Designing a nanobody against S-adenosylmethionine decarboxylase

The target is a bacterial S-adenosylmethionine decarboxylase proenzyme.

Target sequence: MGKALGRHILLELSGCPYALLNDVEYVRKSLLEAAERAQVTIISDSFNMFNPHGVSGMVIIAESHISIHTWPEYGYAAIDVFTCGDSALPERAVEYLVEAFQPEEYTTYVVKRGILREEIPQAACEIDTRRVSCAG

Starting nanobody, numbered sequentially along its chain: QVQLQESGGGLVQPGGSLRLSCAASGDNLDFSISGWYRQSPGKQRELVATIFRSGYPIHVYSVKGRFTISRENAKNAWYLQMNSLKPEDTGVYYCHATAKRTPRSWGQGTQVTVSS

Structure prediction before any mutation:
């Protein structure tokens, strides 16, 4: 049976208040709290404020990372929560970030990463291995 | 259930001050985020200020320097000090709070009218 190395939750936030997305310290504190709620081990973080608006940042965790980029001018934020291991609770990070950024609506996509093809004895994954990533 | 009650609204002249209070009661009063929205006539409700449990505040640019949000965790209460009020600040002010795994809770609103 195929087993994925990690879970990657992509979180789309729409209709967020401008001020919450355009404050680098608020964004940093929110991601650090989200990591705590996900019960992951924080290693480091790096966040950047852009002129005239927008924040990009990442929290490095032992289980992989949590990252964000905000477009305050559109009320939009793109977030990813990538974790490995059975003890991590990435859903709790997502729940907190929705609370923190107060979107009008949001969408999540859950992607299994690291499906090892040669160790999968049946069609346990839905991904066509002939496809290159959705980079284009 | 959580119940939020606003107080402190009223009629004030331009340049005046008001202090809004929000008191929370009920179960699950451990809010990580709380704050204030306002709704002007004919407009959508908009954020005014928000504050973390830690006391870290955010104010929208239109009120920065004039309004100050604060929080009293021991009383499950938070406040909006509004100074240098302008006619544009007229509206119904709603407090809100966000608890784990529940929808945002809202108060009933308190009217603030700034009239020349």
């Amino acid at each position: 049976m195929g087993k994925a190395l990690g879970r990657h939750i992509l979180l789309e936030l729409s209709g967020c208040p401008y001020a919450l997305l355009n404050d680098v310290e608020y964004v940093r504190k929110s991601l650090l709290e989200a990591a705590e709620r996900a019960q992951v081990t924080i290693i480091s973080d790096s966040f950047n404020m852009f002129n005239p608006h927008g924040v990009s940042g990442m929290v490095i965790i032992a289980e992989s990372h949590i990252s964000i980029h905000t477009w305050p001018e559109y009320g939009y934020a793109a977030i990813d929560v990538f974790t490995c291991g059975d003890s991590a609770l990435p859903e709790r990070a997502v729940e907190y970030l929705v609370e923190a950024f107060q979107p009008e609506e949001y969408t999540t996509y859950v992607v299994k990463r690291g499906i090892l093809r040669e160790e999968i004895p049946q069609a346990a994954c839905e991904i066509d291995t002939r496809r290159v990533s959705c980079a284009g | 259930q959580v119940q939020l009650q606003e107080s402190g609204g009223g009629l004030v002249q331009p340049g005046g001050s008001l202090r809004l209070s929000c008191a929370a009661s009920g179960d699950n009063l451990d809010f990580s985020i709380s704050g204030w929205y306002r709704q002007s006539p004919g407009k959508q409700r908009e954020l005014v200020a928000t504050i973390f449990r830690s006391g870290y505040p955010i104010h929208v640019y239109s009120v920065k320097g004039r309004f100050t949000i604060s929080r009293e965790n021991a009383k499950n209460a938070w406040y909006l000090q509004m100074n240098s009020l302008k006619p544009e600040d007229t509206g119904v002010y709603y407090c809100h709070a966000t608890a784990k795994r529940t929808p945002r809770s809202w108060g009933q609103g308190t009217q603030v009218t700034v009239s020349s």

Every structure and binding outcome here is a computed prediction, and nothing has been measured.

Mutant 1. The binder's I33, in CDR1, rests against A100 in a target helix. How is I33L predicted to bind compared with its parent, the starting nanobody?

Result: It is predicted to bind more weakly, and the parent stays. The model cannot place this mutant reliably, so its contacts are unknown. Leucine has the same size as isoleucine but branches farther from the backbone, which suggests that shape matters here.

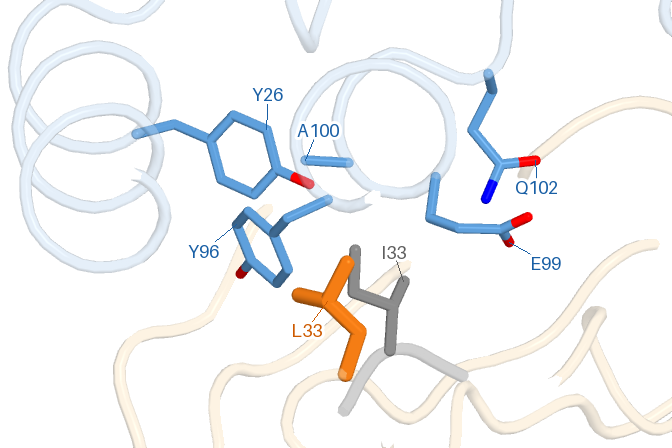
I33L near target Y96, E99 and A100, with the old side chain in gray, the new one in orange and target residues in blue. Only one of the repeated predictions is pictured each time, with dashes for its possible hydrogen bonds; the text counts only contacts that most of the models share.

Mutant 2. The binder's I33 touches target A100, and its T98, in CDR3, lies against target E99. If you tried I33L/T98Y, what would you expect for binding?

Result: A predicted decline, with no dependable pose. I33L is already unfavorable alone, so all we learn of the tyrosine is that it does not rescue it.

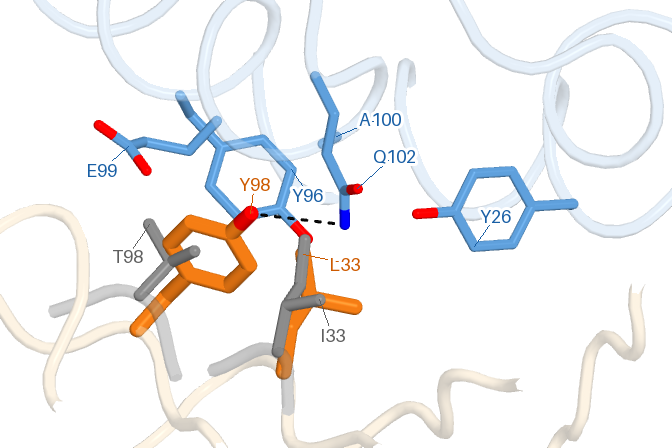
I33L/T98Y with target Y26, Y96, E99, A100 and Q102.

Mutant 3. The binder's R53, in CDR2, has no lasting contact with the target, and its H96, in CDR3, only grazes Q102 in a target loop. Does R53V/H96Y raise predicted binding?

Result: It does, and this mutant becomes the parent. The binder's new Y96 lies against target Q102 and hydrogen-bonds to it, while V53 has no stable contact either. Tyrosine's longer reach toward the glutamine amide is a plausible reason, but neither substitution is tested alone, so neither can take the credit.

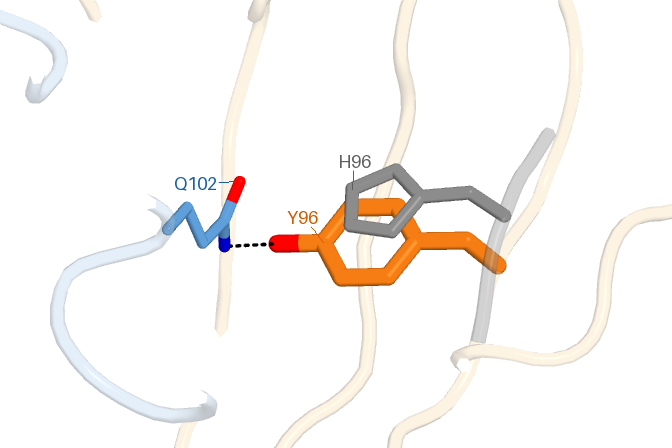
H96Y beside target Q102.

Mutant 4. The binder's Y56, in CDR2, hydrogen-bonds to target D23 and lies against D23, E25, Y26 and K29. Its T98 touches target E99. Does Y56L/T98M loosen the predicted hold on the target?

Result: Yes, the predicted hold is greatly reduced, and no reliable pose emerges. Leucine cannot make tyrosine's hydrogen bond, and methionine replaces a small polar group next to a charged residue. Either could be responsible.

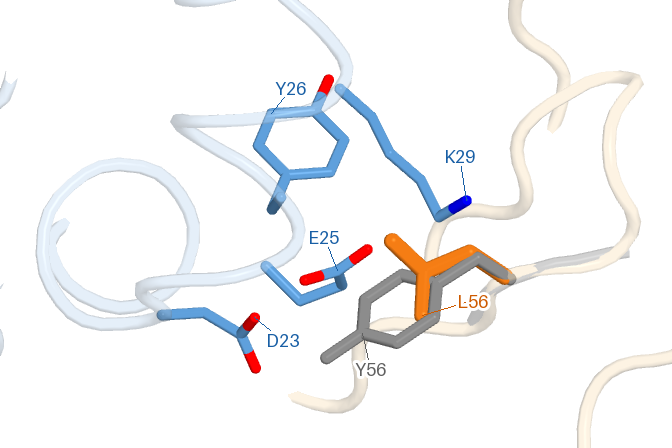
Y56L laid onto the parent's pose, with target D23, E25, Y26 and K29.

Mutant 5. Near the binder's Y56 and its bond to target D23, the binder's I58 sits against target A19, L20, D23 and Y26. True or false: would Y56L/I58F cost some predicted binding?

Result: True, much of the predicted binding is lost. F58 keeps isoleucine's partners, but L56 has no consistent contact and the pose moves. The binder's I33 trades target A100 for E99 and Q102, its T50 takes over from its Y37 in hydrogen-bonding to target Q102, and its F52 leaves target K29. The new contacts apparently do not make up for those lost.

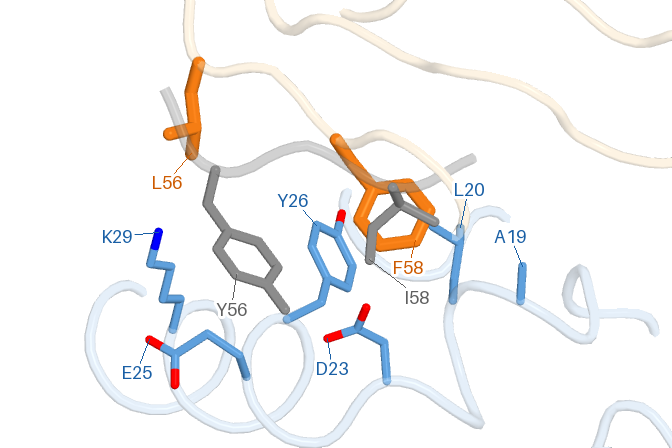
Y56L/I58F with target A19, L20, D23, E25, Y26 and K29.

Mutant 6. The binder's I58 covers target A19, L20, D23 and Y26. How is I58F alone predicted to bind compared with the parent?

Result: It is predicted to bind far more weakly. F58 touches the same residues, but the binder's Y56 loses its hydrogen bond to target D23 and its contact with D23 and Y26. The binder's S32 gains a hydrogen bond to target E99, which its I33 now also touches. The bulky ring probably dislodges Y56, showing how a substitution can keep its own contacts while spoiling a neighbor's.

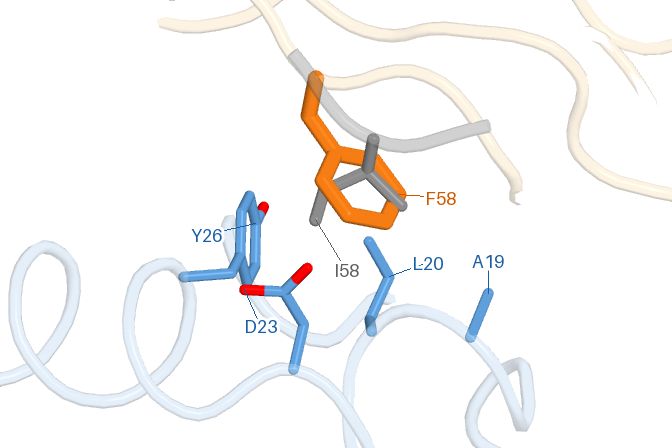
I58F with target A19, L20, D23 and Y26.

Mutant 7. The binder's Y56 bonds to target D23 and spans E25, Y26 and K29. If you tried Y56L alone, what would you expect?

Result: A steep predicted decline, without a trustworthy pose. This substitution could by itself account for the losses in mutants 4 and 5. The site seems to need a broad ring, a hydrogen-bond donor for the aspartate, or both, and leucine offers neither.

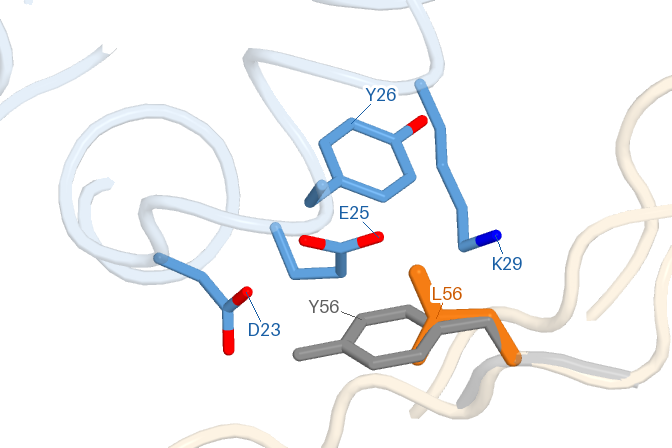
Y56L laid onto the parent's pose, beside target D23, E25, Y26 and K29.

Mutant 8. In the current parent, the binder's I33 touches target Y96 and A100, and its R104, in CDR3, lies against target Q102. Does I33V/R104Q raise predicted binding?

Result: It does not; it lowers it sharply, and the model finds no convincing placement. Both side chains become shorter, and one loses its positive charge. Lost reach is a possible cause, though the two effects cannot be separated.

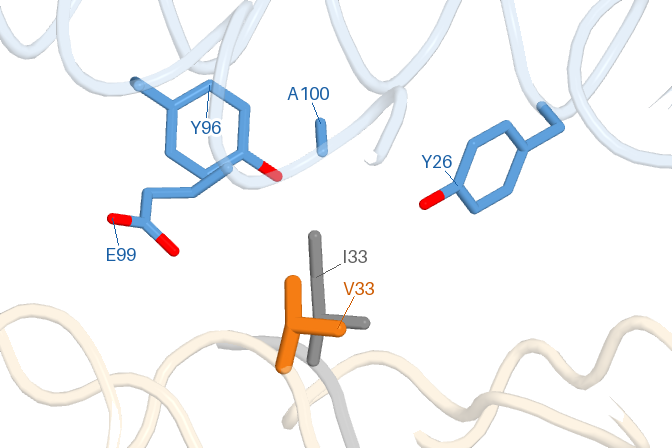
I33V with target Y26, Y96, E99 and A100.

Mutant 9. The binder's Y96 and R104 both touch target Q102, the tyrosine also through a hydrogen bond. Does Y96H/R104Y weaken the predicted hold?

Result: Yes, the predicted hold is much weaker, and the pose is uncertain. Histidine returns position 96 to its starting state, while a stiff ring replaces the flexible arginine. Both mutants that replace R104 fare badly, hinting that it matters, but each carries a second change.

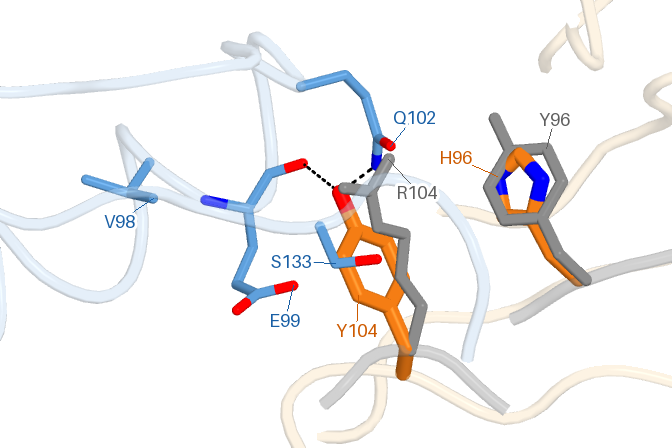
Y96H/R104Y with target V98, E99, Q102 and S133.

Mutant 10. The binder's Y56 and I58 share target D23 and Y26, and I58 also meets target A19 and L20. True or false: would Y56L/I58H cost predicted binding?

Result: True, the predicted loss is large, and no pose can be trusted. A polar histidine may suit the nonpolar A19 and L20 poorly, but Y56L alone is enough to explain this outcome.

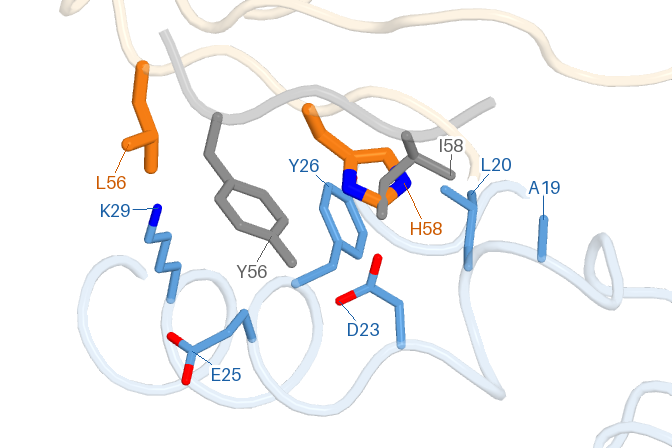
Y56L/I58H with target A19, L20, D23, E25, Y26 and K29.

Mutant 11. The binder's F52, in CDR2, rests against Y26 and K29 on a target helix. How is F52L predicted to bind compared with the parent?

Result: It is predicted to bind far more tightly, and it becomes the parent, keeping R53V/H96Y. L52 has the same partners, and the binder's I33 adds contact with target E99. So small a change in contacts does not explain so large a gain. Perhaps a smaller aliphatic group fits against the tyrosine ring and lysine chain more easily than a rigid phenyl ring.

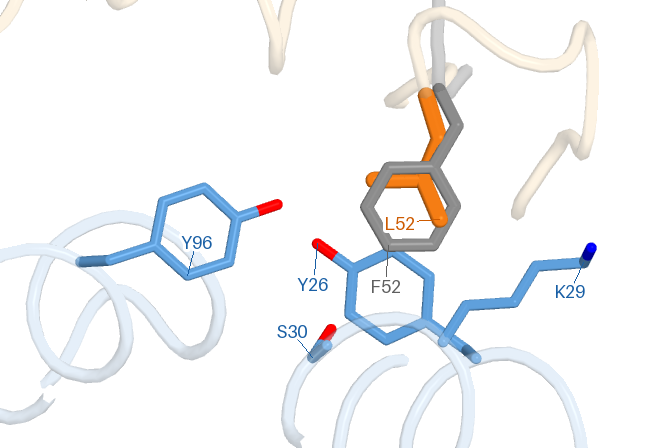
F52L with target Y26, K29, S30 and Y96.

Mutant 12. In this parent, the binder's S32, in CDR1, hydrogen-bonds to R37 on a target helix. If you tried S32Y, what would you expect?

Result: A large predicted decline, with the binder's placement unresolved. Tyrosine also has a hydroxyl, but carries it much farther out, so it probably cannot reproduce serine's bond and may crowd the helix.

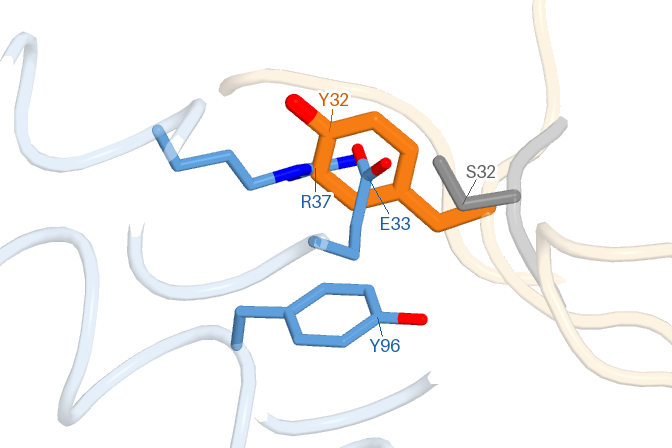
S32Y laid onto the parent's pose, with target E33, R37 and Y96.

Mutant 13. The binder's T50, in CDR2, sits against target Y26. Does T50Y raise predicted binding?

Result: It does not; predicted binding falls heavily, and no credible pose is found. The binder's L52, Y56 and I58 already gather around target Y26 in the parent, probably leaving too little room for another ring.

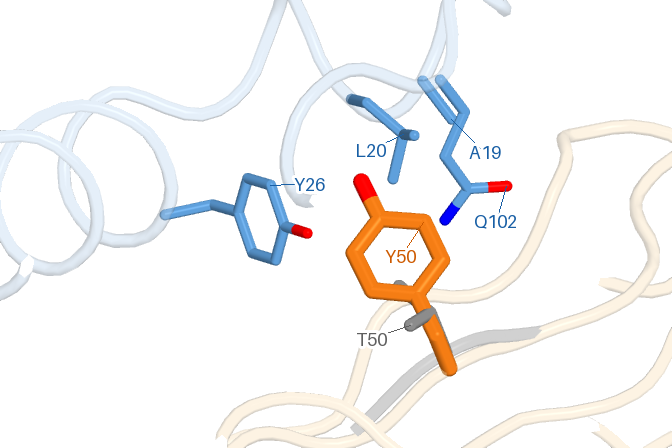
T50Y laid onto the parent's pose, with target A19, L20, Y26 and Q102.

Mutant 14. The binder's I58 meets target A19, L20, D23 and Y26. Does I58L reduce the predicted hold?

Result: No, the predicted hold is about the same, and the parent keeps I58. L58 touches the same residues. This largely nonpolar patch seems to accept either branching pattern at this size, although it does not tolerate the larger phenylalanine.

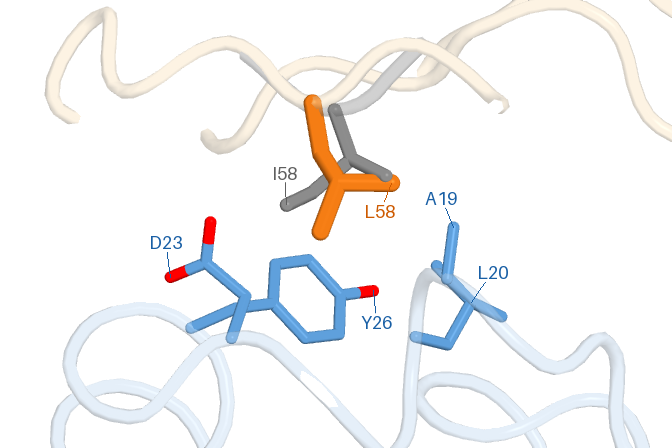
I58L with target A19, L20, D23 and Y26.

Mutant 15. The binder's Y56 donates a hydrogen bond to target D23 and also covers E25, Y26 and K29. True or false: would Y56W cost predicted binding?

Result: False; predicted binding is retained at about the same level, and the parent keeps Y56. W56 preserves both the packing and the bond to target D23, presumably through its ring NH. Set beside Y56L, this supports the need for an aromatic donor, without telling us whether ring or bond matters more.

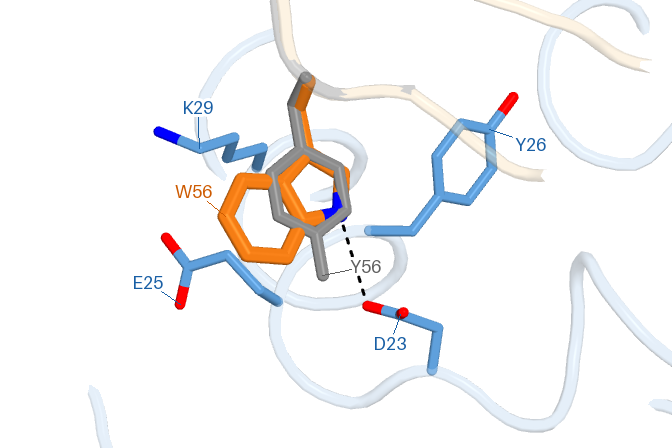
Y56W with target D23, E25, Y26 and K29.

Mutant 16. The binder's T50 touches target Y26, and in this parent its T98 both touches and hydrogen-bonds to target E99. How is T50Y/T98H predicted to bind compared with the parent?

Result: It is predicted to bind much more weakly, with no settled pose. T50Y alone does similar harm, so the histidine's own effect is unknown.

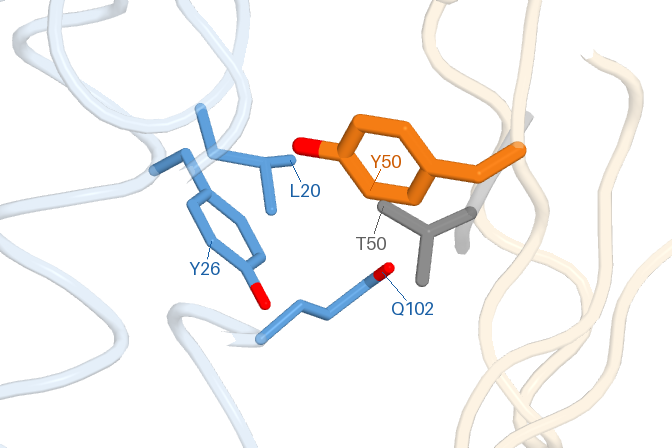
T50Y with target L20, Y26 and Q102.

Mutant 17. The binder's L52 lies against target Y26 and K29. If you tried L52Y, what would you expect?

Result: A severe predicted decline, and the model cannot dock the mutant with confidence. Both phenylalanine and tyrosine rank well below leucine here, which suggests that an aromatic ring is too wide or too rigid for this spot.

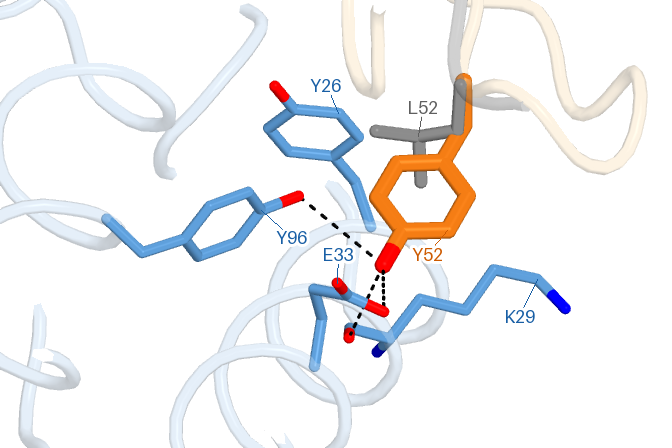
L52Y with target Y26, K29, E33 and Y96.

Mutant 18. The binder's L52 touches target Y26 and K29, and its Y96 hydrogen-bonds to target Q102. Does L52M/Y96L raise predicted binding?

Result: It does, and this mutant becomes the parent. M52 keeps target Y26 and K29 and also reaches S30, while L96 only brushes target Q102. The binder's T50 gains contact with target L20 and a hydrogen bond to Q102, and its R104 bonds to the Q102 backbone. In exchange, the binder's I33 leaves target Y96, its Y37 stops packing against Q102, and its T98 loses the bond to E99. Flexible methionine may follow the helix better, and other groups may replace the tyrosine's bond, but the two substitutions cannot be judged separately.

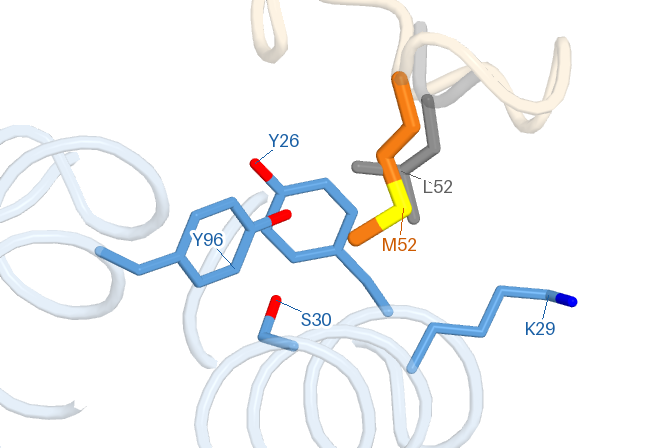
L52M with target Y26, K29, S30 and Y96.

The best design is mutant 18, which carries F52M/R53V/H96L relative to the start. It has a confidently modelled interface and is predicted to bind far better than the starting nanobody.

Final sequence: QVQLQESGGGLVQPGGSLRLSCAASGDNLDFSISGWYRQSPGKQRELVATIMVSGYPIHVYSVKGRFTISRENAKNAWYLQMNSLKPEDTGVYYCLATAKRTPRSWGQGTQVTVSS

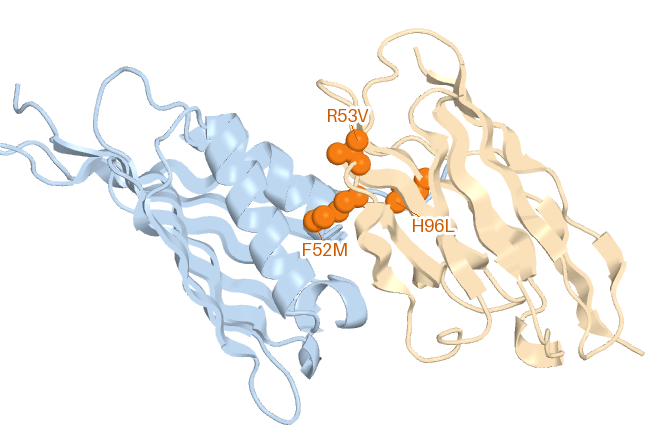
The whole final complex, with the target in pale blue, the binder in pale orange and side chains that differ from the start as orange spheres.

What does this target want from a binder? The predictions favor a close fit of CDR2 around target Y26. Binder position 56 needs an aromatic hydrogen-bond donor for target D23, either tyrosine or tryptophan. Position 58 needs a mid-sized aliphatic group, isoleucine or leucine, over target A19 and L20, with the binder's framework L47 covering P17 and L20 nearby. Position 52 does best without a ring against target Y26 and K29: leucine gives the clearest single gain, and methionine features in the best design. Position 50 favors the small threonine over tyrosine.

On the target's other patch, the predictions favor keeping the binder's I33 against E99 and A100, and its small S32 near target Y96. Target Q102 takes hydrogen bonds from the binder's Y37 and T50, and the backbone of Q102 and P103 takes them from the binder's R104, so tyrosine at binder position 96 is dispensable in this setting. Keeping the binder's R104 and T98 is prudent, though neither is changed alone. The predictions argue against leucine at binder positions 33 and 56, phenylalanine at 52 and 58, and tyrosine at 32, 50 and 52.